# Side-chain replacements in a nanobody against a DUF4440 protein

## The starting design

The starting design was a 124-residue nanobody (VHH) directed at a DUF4440 domain-containing protein from Ascaridoidea. Every structure and outcome described here was predicted by a model, so experiments might show different effects on binding.

Target sequence, possibly one domain of the protein: MKGIAEIQKLHDDLGALRKAGKYEEALKHCTEDCYFMTPLKSSYSAKEALEVAKNPVVQEYSKADSKVTVDDVKVTGDFAADRGHFVIQKDGEKKGSYLAIWKKDGDSWKLAAICFNFTMEQ

Starting nanobody: QVQLVESGGGLVQTGDSLRLSCAASGRTSSILSMGWFRQAPGKERELVAAIFTFDGSTYYADFAKGRFTISRDNAKNMLYLRMSSLKPEDTAVYYCAASRVLLLESTDGDDEYWGQGTQVTVSS

Numbering runs sequentially along each chain, without an antibody scheme.

The nanobody sat on the target through two loops. In CDR2, Phe52 and Tyr59 lay against a helical stretch around target Val57, Phe54 met target Phe118, Ser57 hydrogen-bonded to target Tyr61, and Asp55 formed a salt bridge with target Lys94. In CDR3, Val101, Leu102 and Leu103 covered the target loop at Pro39, Leu40 and Lys41, while Asp111 hydrogen-bonded to target Ser42.

Each mutant was built on and compared with the baseline, meaning the best design up to that point.

## Thr58Gln

Thr58Gln left predicted binding about the same and was not kept. This CDR2 threonine only grazed target Lys90 and Asp91, and glutamine grazed Asp91 alone. Neither polar side chain seemed to contribute much.

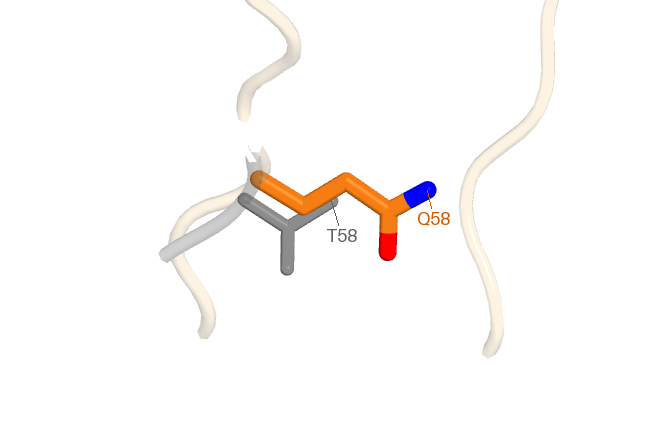
Thr58Gln, with the old side chain gray and the new one orange; target residues, blue in these close-ups, are too distant to be drawn here. The close-ups each come from a single predicted structure, whose polar contacts are dashed; some don't hold up in repeat predictions, and the text doesn't count them.

## Tyr59Trp

With Tyr59Trp the modelled interaction held steady, so tyrosine stayed. Both rings rested against target Pro56, Val57 and Glu60, and tryptophan added a hydrogen bond to Glu60. A larger ring and an extra bond brought no evident benefit.

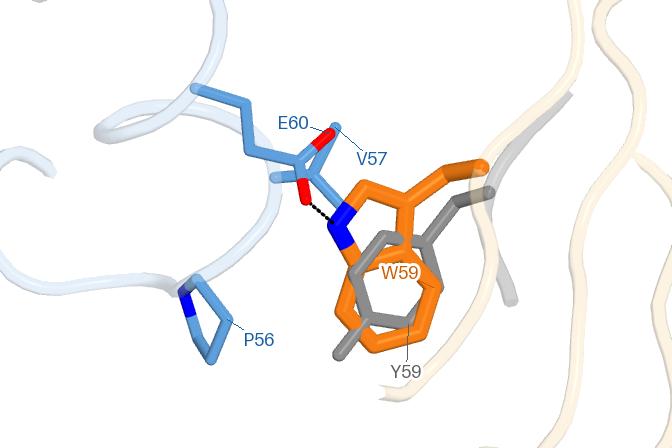
Tyr59Trp beside target Pro56, Val57 and Glu60.

## Leu103Gln

Leu103Gln was predicted to impair binding and was dropped. The CDR3 leucine had nestled among target Leu40, Asn55, Val57 and Val58, its backbone hydrogen-bonded to that of Leu40. The mutant could not be placed reliably, plausibly because a polar amide is a poor partner for this mostly hydrophobic patch.

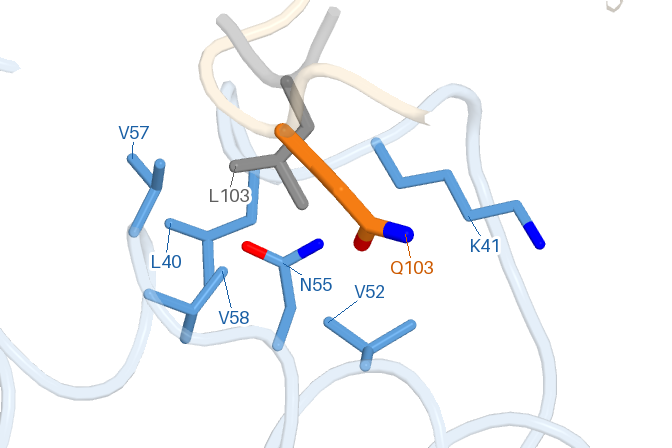
Leu103Gln with target Leu40, Lys41, Val52, Asn55, Val57 and Val58.

## Phe54Arg

Phe54Arg made little difference to predicted binding and was set aside. Phenylalanine had touched target Phe118, whereas arginine lay against Met120. Nearby, binder Phe52 switched from target Val57 to Tyr61, and binder Asp55 lost some contact with Lys94. Binder Ser57 gained a hydrogen bond to Lys94, and Glu105 a salt bridge with target Lys41. These gains and losses may have cancelled.

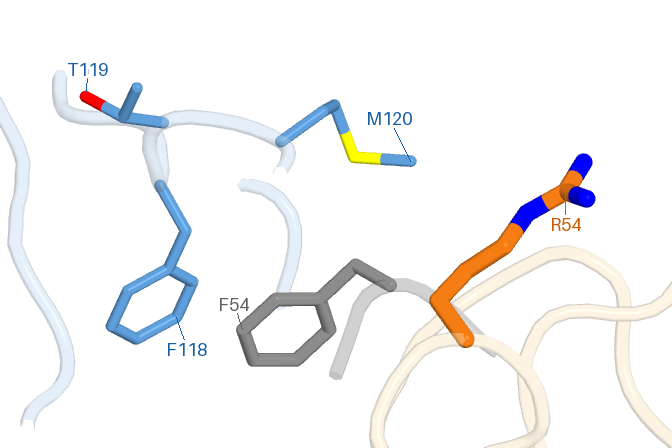
Phe54Arg near target Phe118, Thr119 and Met120.

## Val101Gly

The modelled interaction got stronger with Val101Gly, which became the baseline. Valine had pressed against target Leu40 and Lys41, while glycine merely brushed Pro39 and Leu40. However, the neighboring binder Leu102 gained a backbone hydrogen bond with Leu40. Removing a branched side chain probably let CDR3 fit the target's backbone more closely.

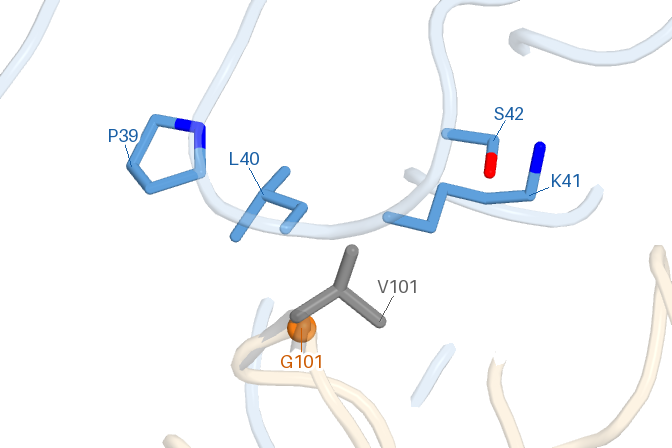
Val101Gly by target Pro39, Leu40, Lys41 and Ser42.

## Thr58Asp + Leu103Gly + Glu105Leu + Asp111Glu

Thr58Asp + Leu103Gly + Glu105Leu + Asp111Glu was predicted to destabilize the complex severely and was discarded. No dependable binding geometry emerged. Binder Thr58 and Glu105 had made only glancing contacts, and Asp111 had bonded to target Ser42. Losing the well-embedded Leu103 side chain was the likeliest cause, though the replacements could not be separated.

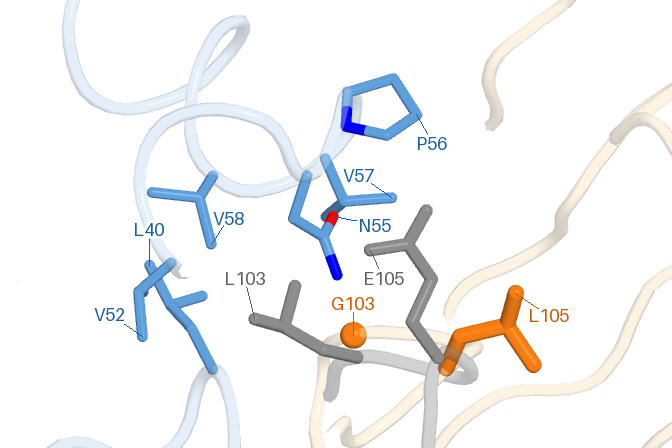
Leu103Gly + Glu105Leu with target Leu40, Val52, Asn55, Pro56, Val57 and Val58.

## Asp111Glu

Asp111Glu alone left the predicted stability essentially unchanged and was not adopted. Aspartate had hydrogen-bonded to target Ser42, including its backbone. Glutamate gave up the backbone bond but still bonded to the serine and lay against it, so either acid appeared to serve.

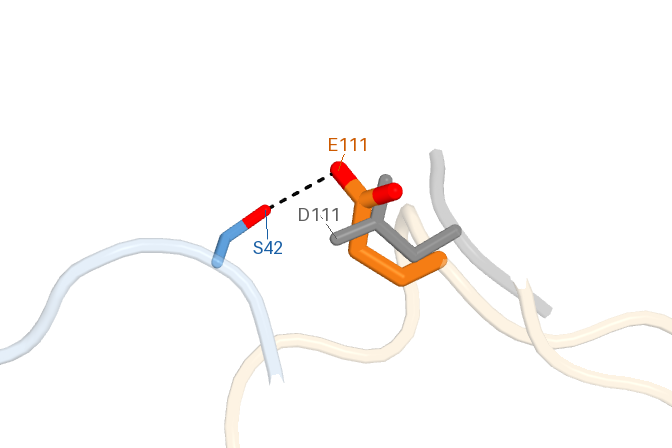
Asp111Glu next to target Ser42.

## Leu102Phe

Leu102Phe made the modelled interaction weaker, and leucine remained. The backbone hydrogen bonds to target Pro39 and Leu40 survived, but where leucine had fitted against Pro39, Leu40 and Phe118, the ring met only Leu40. New backbone bonds from binder Thr58 to target Lys90 and Asp91 did not compensate. Shape seemed to matter here as well as hydrophobicity.

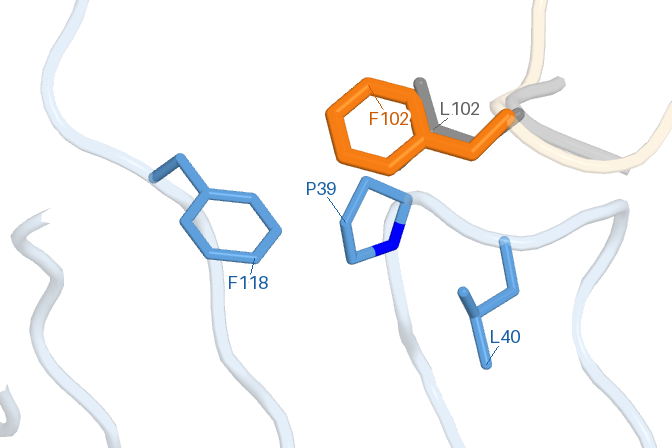
Leu102Phe with target Pro39, Leu40 and Phe118.

## Asp55Gly

Asp55Gly was predicted to impair binding and was rejected. Aspartate had lain against target Lys94 and paired with its positive charge, while glycine hardly reached it. A salt bridge appeared between binder Glu105 and target Lys41, but apparently could not make up for the lost pairing.

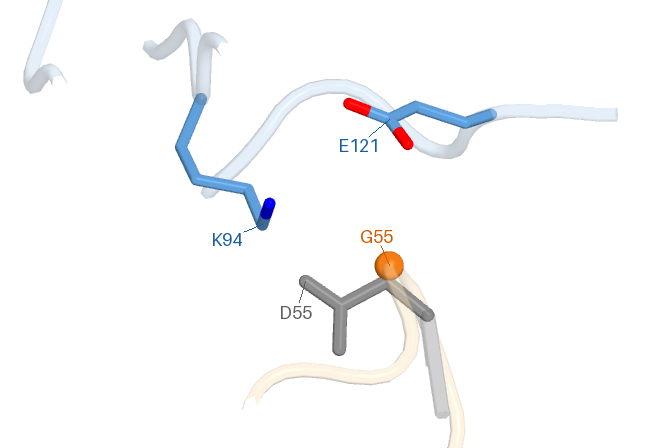
Asp55Gly near target Lys94 and Glu121.

## Leu32Asn + Phe52His + Thr58Gln + Thr107Met

The modelled interaction got weaker with Leu32Asn + Phe52His + Thr58Gln + Thr107Met, so none was carried forward. Histidine traded phenylalanine's hydrophobic contact with target Val57 for contact and a hydrogen bond with Tyr61, and binder Ser57 gained a bond to Lys94. Binder positions 32, in CDR1, and 107, in CDR3, lost faint contacts with target Pro39 and Glu48 respectively, while position 58 stayed peripheral. Uncovering Val57 may have hurt, but that change was not isolated.

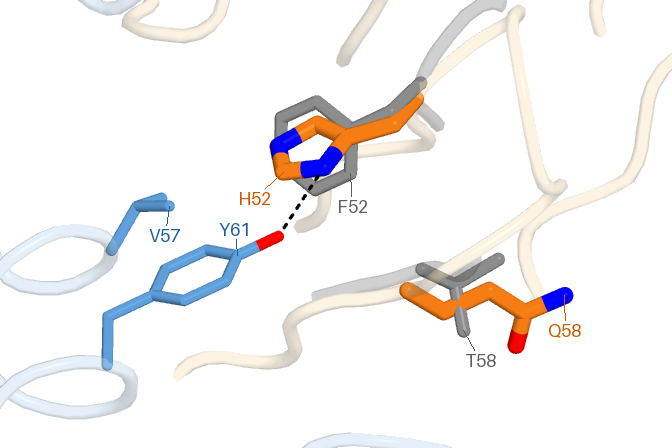
Phe52His + Thr58Gln with target Val57 and Tyr61.

## Phe52Ile + Ser57Asn + Leu102Val + Asp108Ser

Phe52Ile + Ser57Asn + Leu102Val + Asp108Ser was predicted to impair binding greatly and was abandoned. The model found no convincing placement. The replacements shrank the side chains facing target Val57 and the Pro39, Leu40 and Phe118 patch. They also altered the lightly engaged binder Ser57 and removed an aspartate bonded to target Ser42. Any of these could have contributed.

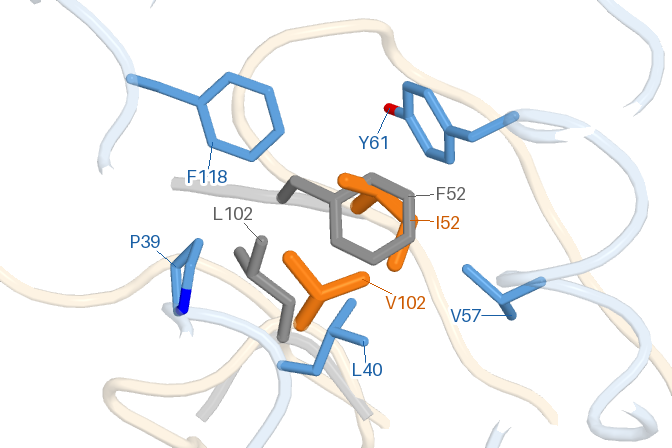
Leu102Val + Phe52Ile with target Pro39, Leu40, Val57, Tyr61 and Phe118.

## Thr58Tyr

Thr58Tyr was predicted to destabilize the complex, leaving the baseline in place. Threonine's faint contacts with target Lys90 and Asp91 became hydrogen bonds from the binder's backbone. The contacts therefore did not explain the result.

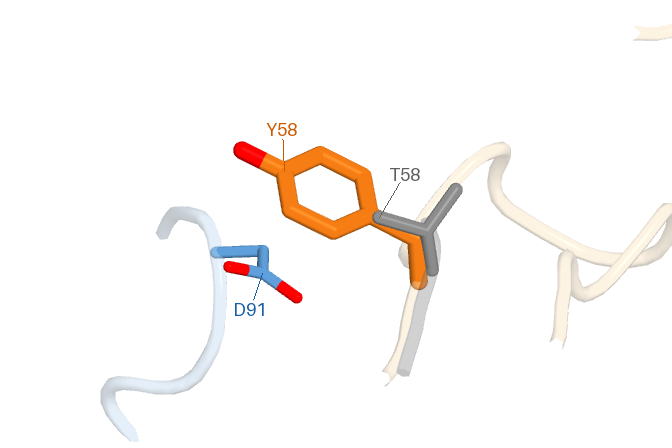
Thr58Tyr beside target Asp91.

## Tyr59Thr

With Tyr59Thr the modelled interaction got much stronger, and this mutant became the baseline. Threonine kept contact with target Val57 and Glu60 and hydrogen-bonded to Glu60. It gave up Pro56, which the binder's framework Leu47 now touched. Binder Phe52 also reached target Tyr61, and binder Ser57 bonded to Lys94.

Tryptophan had also bonded to Glu60 without a predicted gain, so that bond alone was an unlikely explanation. More plausibly, the small side chain let the surrounding surface settle against the target.

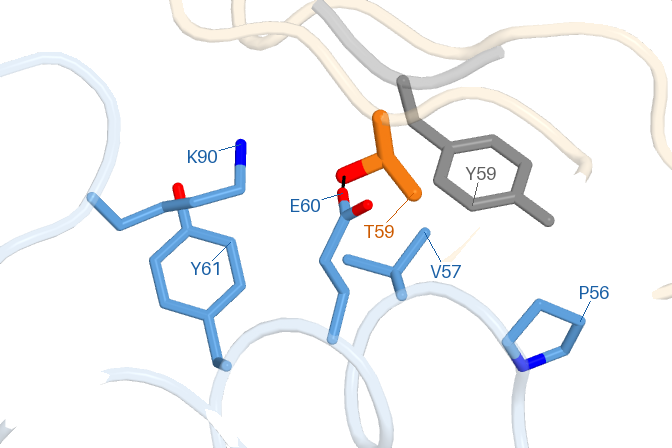
Tyr59Thr with target Pro56, Val57, Glu60, Tyr61 and Lys90.

## Leu103Gln

On this baseline, Leu103Gln was predicted to impair binding severely and was not retained. Leucine had still occupied the patch formed by target Leu40, Asn55, Val57 and Val58, and glutamine again left the binding geometry uncertain. The remodelled CDR2 contacts apparently could not offset a polar group here.

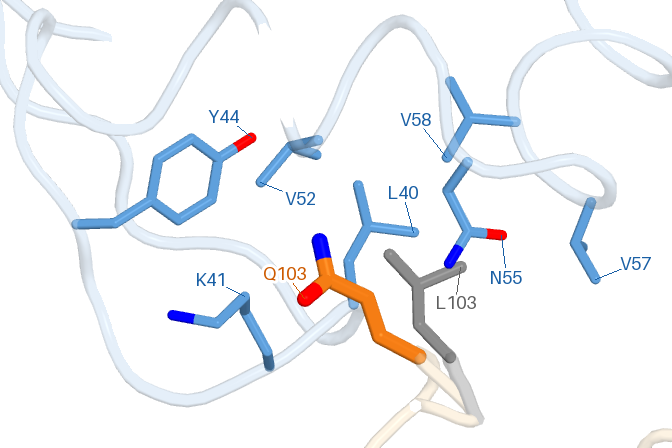
Leu103Gln laid onto the earlier design's pose, with target Leu40, Lys41, Tyr44, Val52, Asn55, Val57 and Val58.

## Glu105Phe + Asp110Glu + Asp111Glu + Glu112Asn

Glu105Phe + Asp110Glu + Asp111Glu + Glu112Asn was predicted to stabilize the complex, and all four CDR3 replacements entered the baseline. Binder Glu105 had only skimmed target Asn55, whereas phenylalanine lay against Lys41 and Glu51, whose side chains offer nonpolar carbon as well as charge. Binder Glu111 kept a hydrogen bond to target Ser42 and also reached Lys41, forming a salt bridge. Positions 110 and 112 had no lasting target contact before or after.

The new contacts around Lys41 offered a reasonable explanation, but no single replacement could be credited. Asp111Glu alone had been neutral on an earlier baseline.

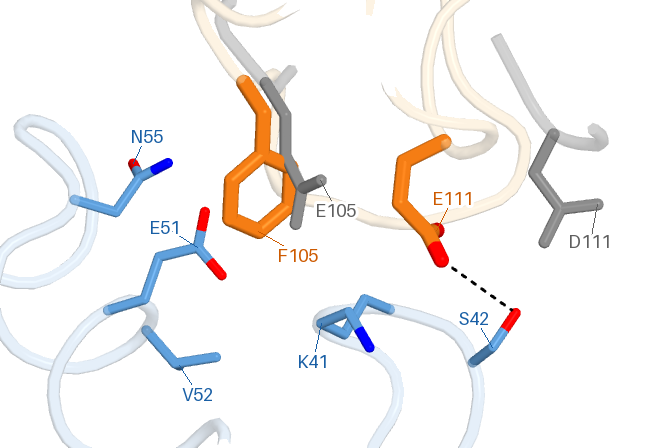
Glu105Phe + Asp111Glu with target Lys41, Ser42, Glu51, Val52 and Asn55.

## Leu103Arg

Leu103Arg made the modelled interaction far weaker and was dropped. With no trustworthy pose, its contacts could not be read. A long, charged side chain probably suited the surface of target Leu40, Val57 and Val58 as poorly as glutamine had.

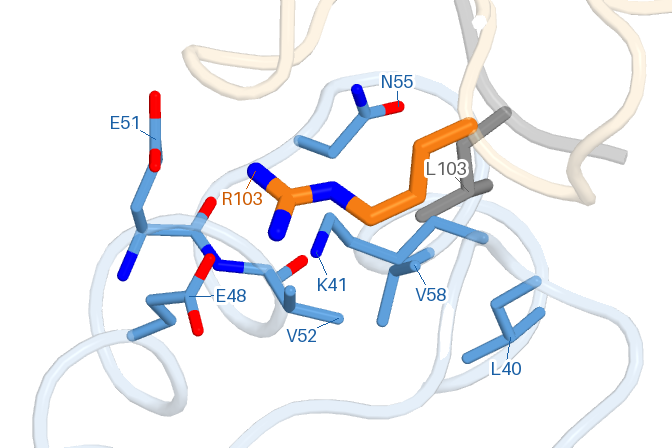
Leu103Arg laid onto the earlier design's pose, with target Leu40, Lys41, Glu48, Glu51, Val52, Asn55 and Val58.

## Thr58Gln

Thr58Gln again had no appreciable effect on predicted binding, so threonine stayed. By now this position hydrogen-bonded to target Lys90 and Asp91 through its backbone, which glutamine did equally well.

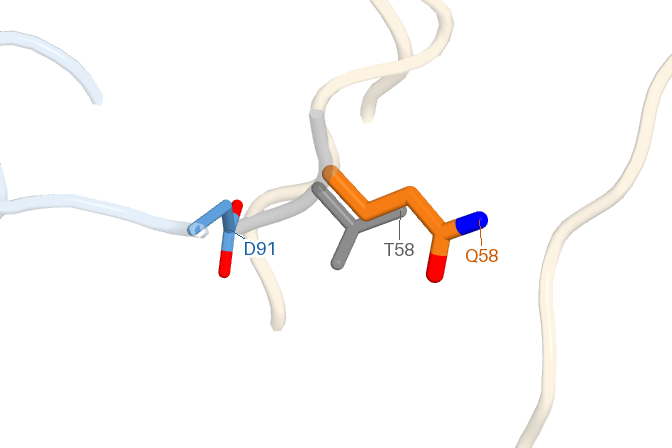
Thr58Gln next to target Asp91.

## Ser57Asp + Leu102Glu + Leu104Tyr + Phe105Met

Ser57Asp + Leu102Glu + Leu104Tyr + Phe105Met was predicted to destabilize the complex greatly and was rejected. Its position on the target was unresolved. Glutamate put a charge where leucine had met target Pro39, Leu40 and Phe118, and aspartate replaced a serine lying against the acidic target Asp91. Either could have been costly. So could changing binder Leu104, whose backbone bonded to target Asn55, or removing the ring beside target Lys41 and Glu51.

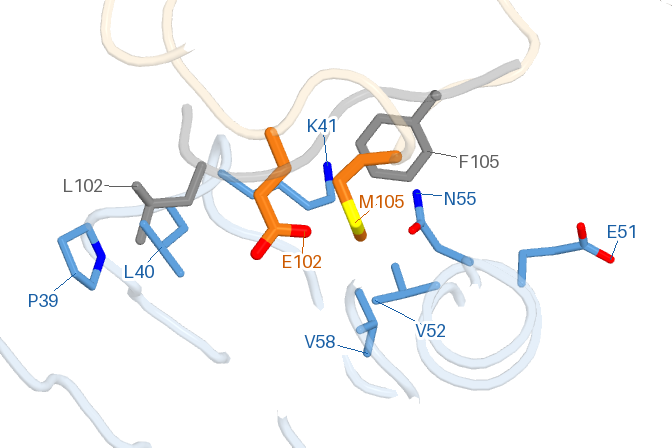
Leu102Glu + Phe105Met with target Pro39, Leu40, Lys41, Glu51, Val52, Asn55 and Val58.

## The final design

The best design carried Tyr59Thr + Val101Gly + Glu105Phe + Asp110Glu + Asp111Glu + Glu112Asn. It was predicted to bind far better than the start, with a confidently modelled interface that also included a salt bridge from framework Lys65 to target Glu60.

Final nanobody: QVQLVESGGGLVQTGDSLRLSCAASGRTSSILSMGWFRQAPGKERELVAAIFTFDGSTTYADFAKGRFTISRDNAKNMLYLRMSSLKPEDTAVYYCAASRGLLLFSTDGEENYWGQGTQVTVSS

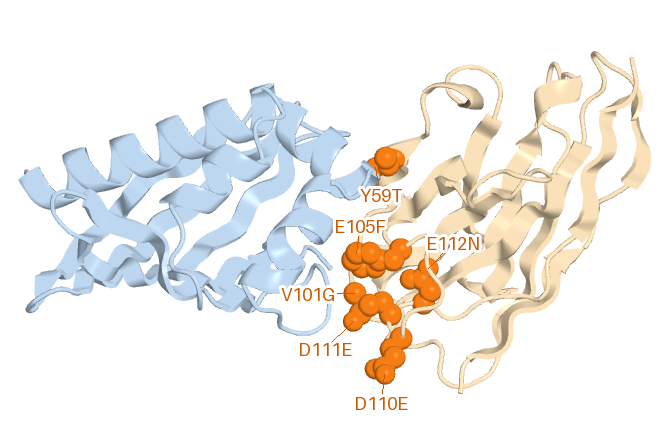
The whole final complex, with the target pale blue, the binder pale orange and side chains that differ from the start as orange spheres.

## What this target wants from a binder

The predictions favored leucines at binder positions 102 and 103, covering target Pro39, Leu40, Phe118, Val57 and Val58 while their backbones bonded to the target's loop. They also favored an acid at binder position 55, facing target Lys94. Small residues did best beside these contacts: glycine at binder position 101, and threonine at 59 near target Glu60.

Phenylalanine at binder position 105 and glutamate at 111 were favored around target Lys41, though only as part of a group. Binder Phe52, against target Val57 and Tyr61, looked worth keeping but was never replaced alone. Binder position 54 tolerated arginine, and 58 tolerated glutamine.

The predictions argued against polar or charged side chains at binder position 103, phenylalanine at 102, glycine at 55 and tyrosine at 58. Overall, they favored a close fit around the two leucines and the target's helix over added bulk or hydrogen bonds for their own sake.